The antibody Fv in this run covered two neighbouring stretches of an amino acid-binding protein from the Terrabacteria group. One is rich in proline, and the other runs from a short helix through a histidine-bearing loop into a strand. Both carry glutamates. Binding was never measured: every structure and outcome here is a computed prediction.

Target: MQSLKLSVLPEKYAVWRLSPEEPVPGPVLQGAGFLSITKTNKELSIVCREELVPEHSVTESGWRILKVAGPLDFSLTGILAGLGQPLARQGISIFALSTYNTDYLLVKEEKLDATIAVLKGEGHQFL

Starting design: VH: EVQLVESGGGLVQPGRSLRLSCAASGFDTSGYASHWVRQAPGKGLEWVSGIKSAGNYTDYADSVKGRFTISRDNAKNSLYLQMNSLRAEDTALYYCAKSSKISRRTGKLDYYWGQGTLVTVSS VL: DIQMTQSPSSLSASVGDRVTITCRASQSVFSRLNWFQHKPGKAPKLLIYGASNLQSGVPSRFSGSGSGTDFTLTISSLQPEDFATYYCQQVGYGTPPTFGQGTKLEIK

Binder residues carry H: for the heavy chain or L: for the light, and target residues have no prefix. Numbering runs sequentially along each chain, without an antibody scheme. The starting design was the first lead.

## Trial 1: H:R104N/H:L109V

Both edits fell in CDR-H3, where H:R104 lay against V58 and shared a backbone hydrogen bond with T59, and H:L109 rested on H56. The pair underperformed badly in silico, with no reliable binding pose. Shorter side chains may have covered the target less well, but the two effects could not be separated.

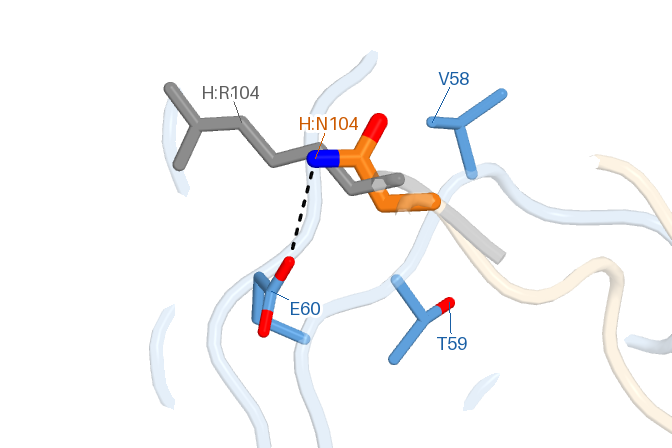
H:R104N near V58, T59 and E60, with the old side chain gray, the new one orange and target residues blue. These views use one predicted model apiece and draw its polar contacts as dashes; the description keeps to bonds found in a majority of the models.

## Trial 2: H:I102Y

H:I102, also in CDR-H3, packed against H56, S57 and V58 while its backbone hydrogen-bonded to those of S57 and T59. With tyrosine, the modelled interface deteriorated sharply and the pose became uncertain. A rigid ring may be hard to fit where the backbones run so close.

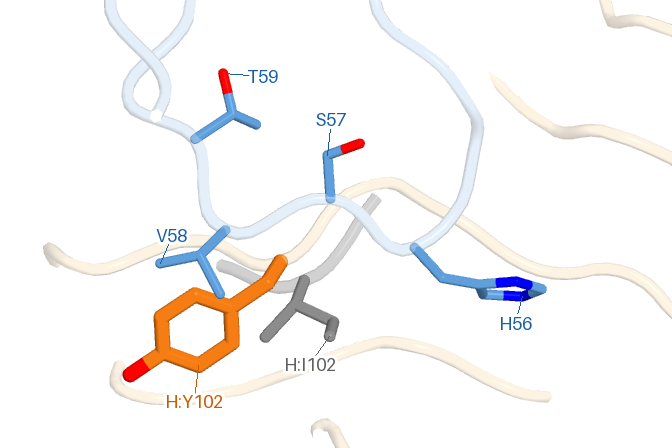
H:I102Y beside H56, S57, V58 and T59.

## Trial 3: L:R32Y

In CDR-L1, L:R32 only grazed L18 and E22. The tyrosine variant underperformed the current lead in silico and could not be placed with confidence. Losing a positive charge near a glutamate was one possible cause.

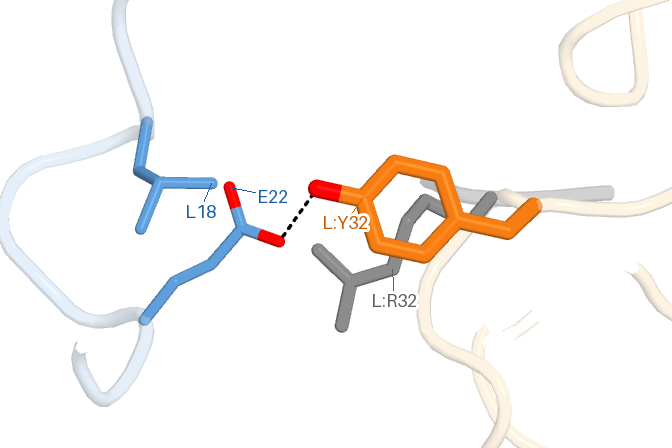
L:R32Y near L18 and E22.

## Trial 4: H:S99R/H:R104Y

H:S99 in CDR-H3 brushed E55 and H56, while H:R104 met V58 and the T59 backbone. The modelled interface deteriorated greatly, leaving no dependable pose. The new arginine might have crowded the loop, or the old one might have been missed; neither edit was tried alone.

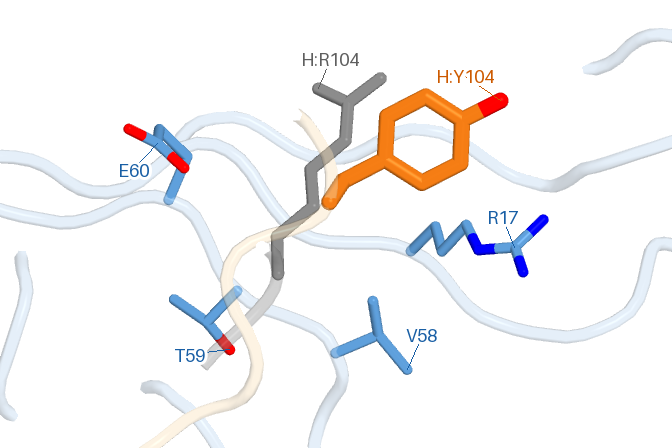
H:R104Y with R17, V58, T59 and E60.

## Trial 5: L:R32Q

Glutamine replaced the arginine at the fringe of L18 and E22. This design underperformed in silico, and its placement was unclear. Glutamine is polar but neutral, which again suggested that the charge mattered.

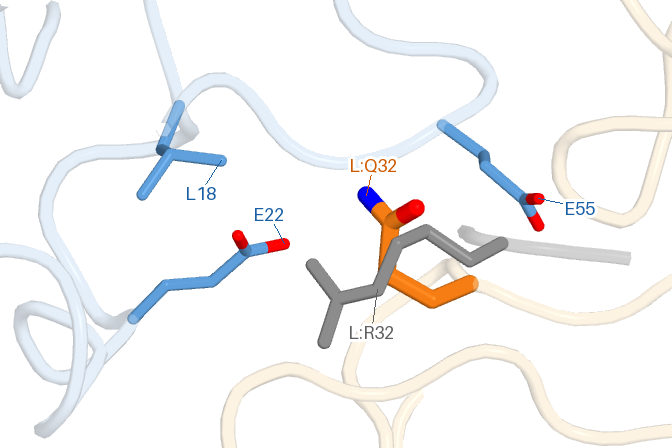
L:R32Q near L18, E22 and E55.

## Trial 6: H:I102F

Phenylalanine took the place of the isoleucine lying along H56, S57 and V58. A steep deterioration of the modelled interface followed, with no settled pose. Tyrosine's hydroxyl was therefore unlikely to have been the main problem in trial 2.

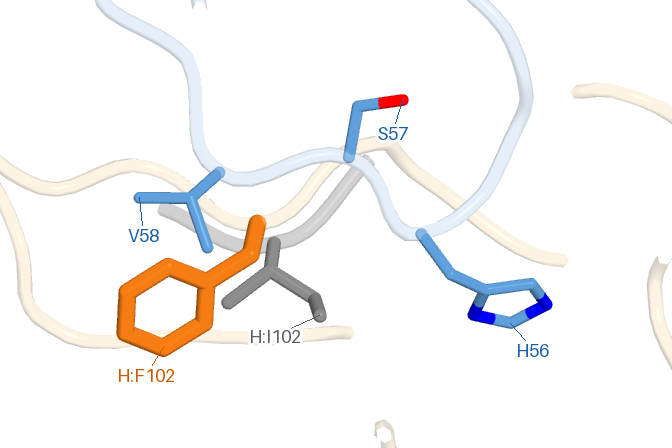
H:I102F beside H56, S57 and V58.

## Trial 7: H:I102T

The same isoleucine, packed on H56 through V58, became threonine. The variant underperformed in silico, though less severely than the aromatics, and its pose was also doubtful. Threonine keeps the branched shape that suits an extended backbone, but probably offered too little hydrophobic surface.

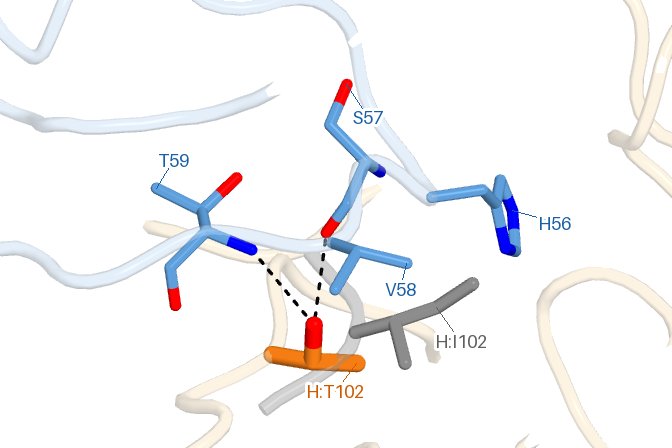
H:I102T with H56, S57, V58 and T59.

## Trial 8: H:I102W

Tryptophan was next at H:I102, whose backbone paired with S57 and T59. The modelled interface deteriorated heavily, and no convincing pose emerged. All three aromatics had now fared alike, pointing to limited room.

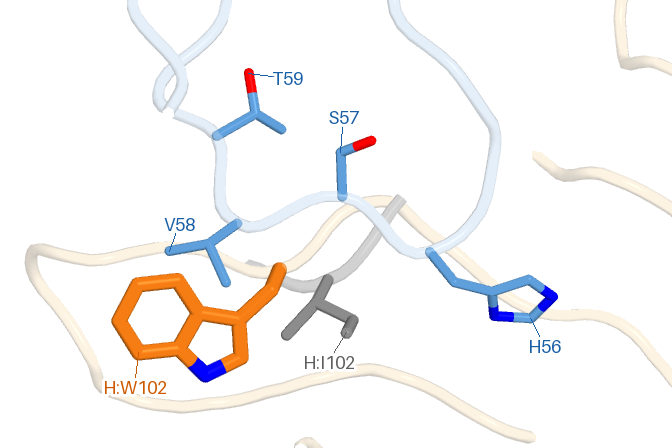
H:I102W against H56, S57, V58 and T59.

## Trial 9: L:Y93L

L:Y93 in CDR-L3 packed on L18, P25 and P54 and hydrogen-bonded to S57. Leucine outperformed it in silico, and this design became the current lead.

L:L93 kept all three nonpolar contacts and gave up the hydrogen bond. Elsewhere, H:K101 reached E50 and L:F30 left P23. A patch of leucine and prolines plausibly suited a compact aliphatic side chain better than a ring with a polar tip.

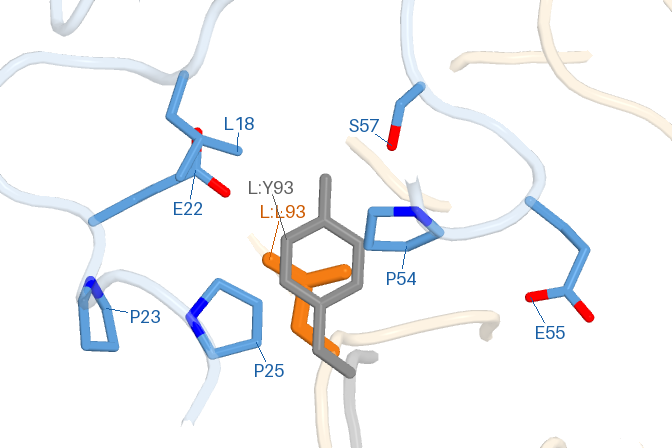
L:Y93L among L18, P25, P54 and S57.

## Trial 10: H:L109G

This edit removed the leucine side chain resting on H56. The design underperformed the current lead by a wide margin in silico and lacked a trustworthy pose. Glycine presumably left the histidine uncovered, and may also have loosened CDR-H3.

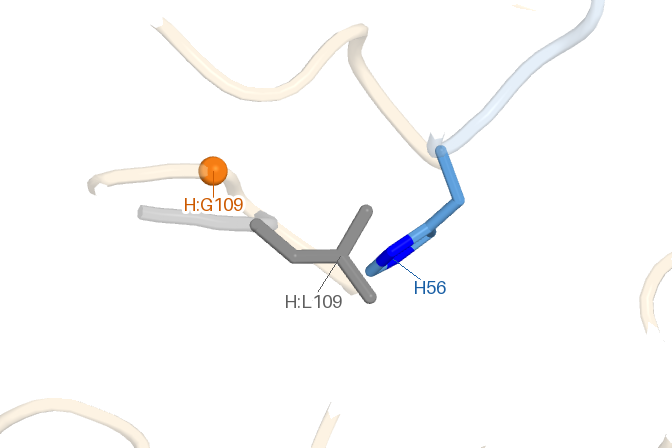
H:L109G next to H56.

## Trial 11: L:R32T

In the current lead, L:R32 hydrogen-bonded to S57 and to the backbone of E55 and H56. With threonine the modelled interface deteriorated markedly, and the binding pose was unresolved. This short, neutral side chain probably could supply neither arginine's reach nor its attraction to an acidic surface.

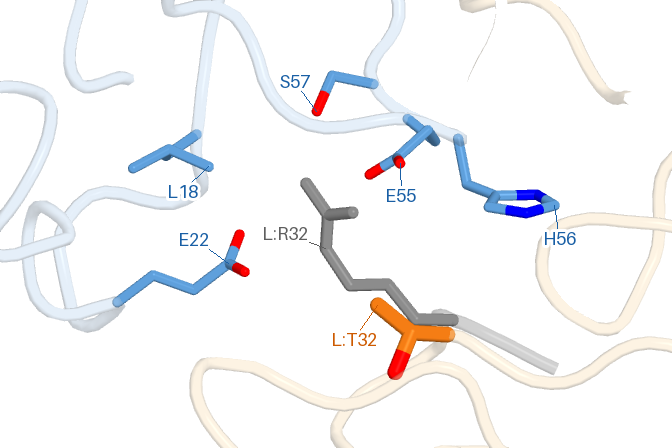
L:R32T, laid onto the earlier design's pose, with L18, E22, E55, H56 and S57.

## Trial 12: H:L109Y

Tyrosine replaced the leucine that leaned on H56. The modelled interface improved, and the edit joined L:Y93L in the current lead.

H:Y109 still packed on H56, while H:Y111 lost that contact. L:G50 gained a backbone hydrogen bond to the histidine, and H:A54 came to rest on E51. A broad ring may have covered H56 better, consistent with the poor showing of glycine and of the pair containing valine.

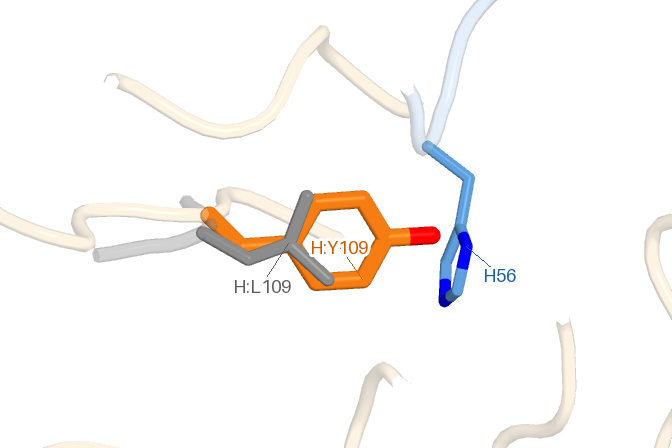
H:L109Y against H56.

## Trial 13: L:G94D

L:G94 in CDR-L3 had no lasting contact with the target. Aspartate there underperformed badly in silico.

L:D94 only skimmed P25, G26 and P27. H:K101 gained a salt bridge with E55 and H:Y109 a hydrogen bond to H56, but H:Y57 left P27, and hydrogen bonds from H:S53 to E51 and from L:R32 to H56 disappeared. The binder seemed to have shifted without finding the aspartate a partner.

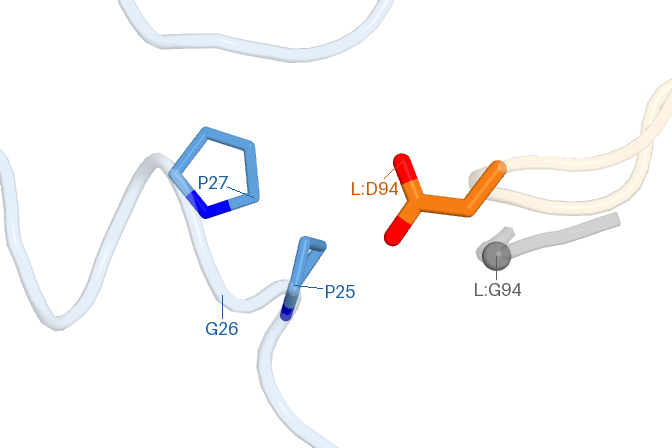
L:G94D near P25, G26 and P27.

## Trial 14: L:P97K

L:P97, further along CDR-L3, likewise made no consistent target contact. The modelled interface deteriorated when it became lysine.

L:K97 hardly reached H56. That histidine gained contacts with H:S99, H:Y109 and H:Y111 but lost its hydrogen bond with L:N34, and both H:S53 and H:A54 let go of E51. The proline may have been holding the loop in a useful shape.

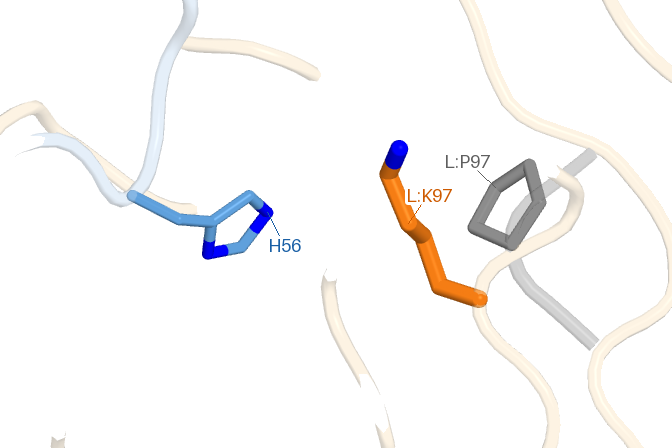
L:P97K near H56.

## Trial 15: L:G94D/L:P97K

The glycine and proline, neither in regular contact with the target, were replaced together. The combination underperformed in silico, although by less than L:G94D alone.

L:D94 just grazed P25, as L:K97 did H56. H:R105 picked up E60 and H:Y109 hydrogen-bonded to H56, but H:S53 and H:A54 lost E51, and H:Y57 lost P27. Weaker contact from CDR-H2 was common to the last three trials and may have contributed to each result.

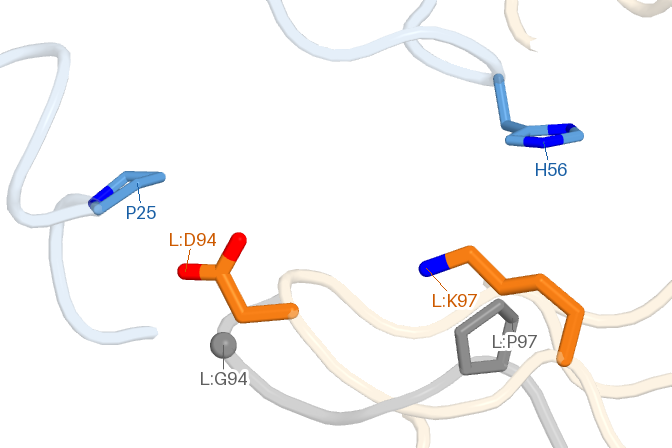
L:G94D/L:P97K with P25 and H56.

## Trial 16: L:F30L

L:F30 in CDR-L1 lay against E21 and E22. Leucine performed about the same in silico, so the current lead kept its phenylalanine.

L:L30 retained only E22, while the contact of H:A54 with E51 and the hydrogen bond from L:R32 to S57 dropped out. The ring appeared to be dispensable at this polar edge.

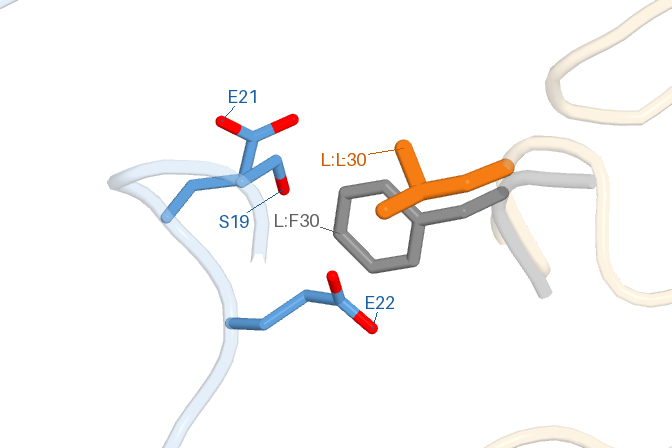
L:F30L beside S19, E21 and E22.

## Trial 17: H:S103D/L:G94D

H:S103 in CDR-H3 made only glancing contact with T59, and L:G94 had no stable partner. With aspartate at both positions, the design outperformed the current lead in silico and replaced it.

L:D94 now packed on P25 and hydrogen-bonded to the G26 backbone, while H:D103 still only brushed T59. L:V91 gained E55, and L:R32 lost its hydrogen bonds to H56 and S57. Since L:G94D alone had done badly on the same lead, H:S103D made the difference in this pairing, though its own contacts did not explain how. It was never tried by itself.

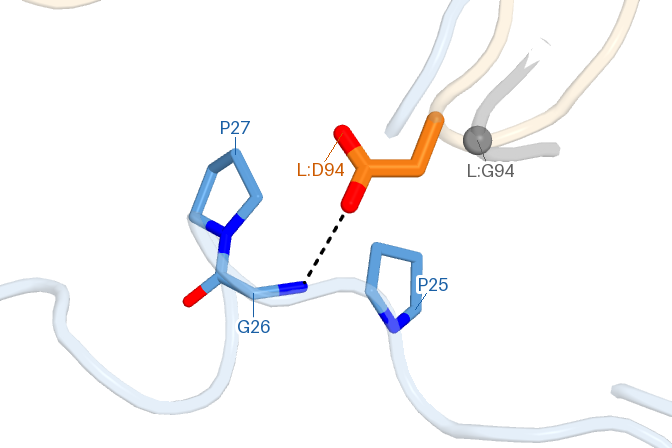
L:G94D with P25, G26 and P27.

## What the target wants

The best design came from trial 17 and carried H:S103D/H:L109Y/L:Y93L/L:G94D. It far outperformed the start in silico, with a confidently predicted interface.

Final design: VH: EVQLVESGGGLVQPGRSLRLSCAASGFDTSGYASHWVRQAPGKGLEWVSGIKSAGNYTDYADSVKGRFTISRDNAKNSLYLQMNSLRAEDTALYYCAKSSKIDRRTGKYDYYWGQGTLVTVSS VL: DIQMTQSPSSLSASVGDRVTITCRASQSVFSRLNWFQHKPGKAPKLLIYGASNLQSGVPSRFSGSGSGTDFTLTISSLQPEDFATYYCQQVGLDTPPTFGQGTKLEIK

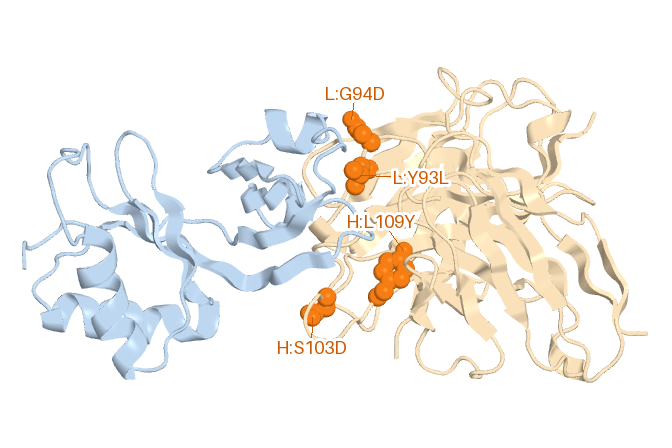
The final complex, with the target pale blue, the binder pale orange and the side chains changed from the start as orange spheres.

The predictions favored a CDR-H3 whose backbone paired with H56, S57 and T59 through H:S100, H:I102 and H:R104. Isoleucine, branched and hydrophobic, beat every alternative tried at H:102. H56 was a hub, preferring a large side chain such as tyrosine at H:109 and hydrogen-bonding with L:N34 and L:G50. The nonpolar patch of L18, P25 and P54 favored leucine over tyrosine at L:93.

Around this core, the final model paired L:R32 with E22 and H:R104 with E60 in salt bridges, although H:R104 was only ever edited alongside another residue. H:H35 and H:S99 hydrogen-bonded to E55, and CDR-H2 covered E51 and P27. L:30 accepted either phenylalanine or leucine.

The predictions argued against aromatics or threonine at H:102, small residues at H:109, neutral replacements for L:R32 and lysine in place of L:P97. Aspartate at L:94 was favored only together with aspartate at H:103.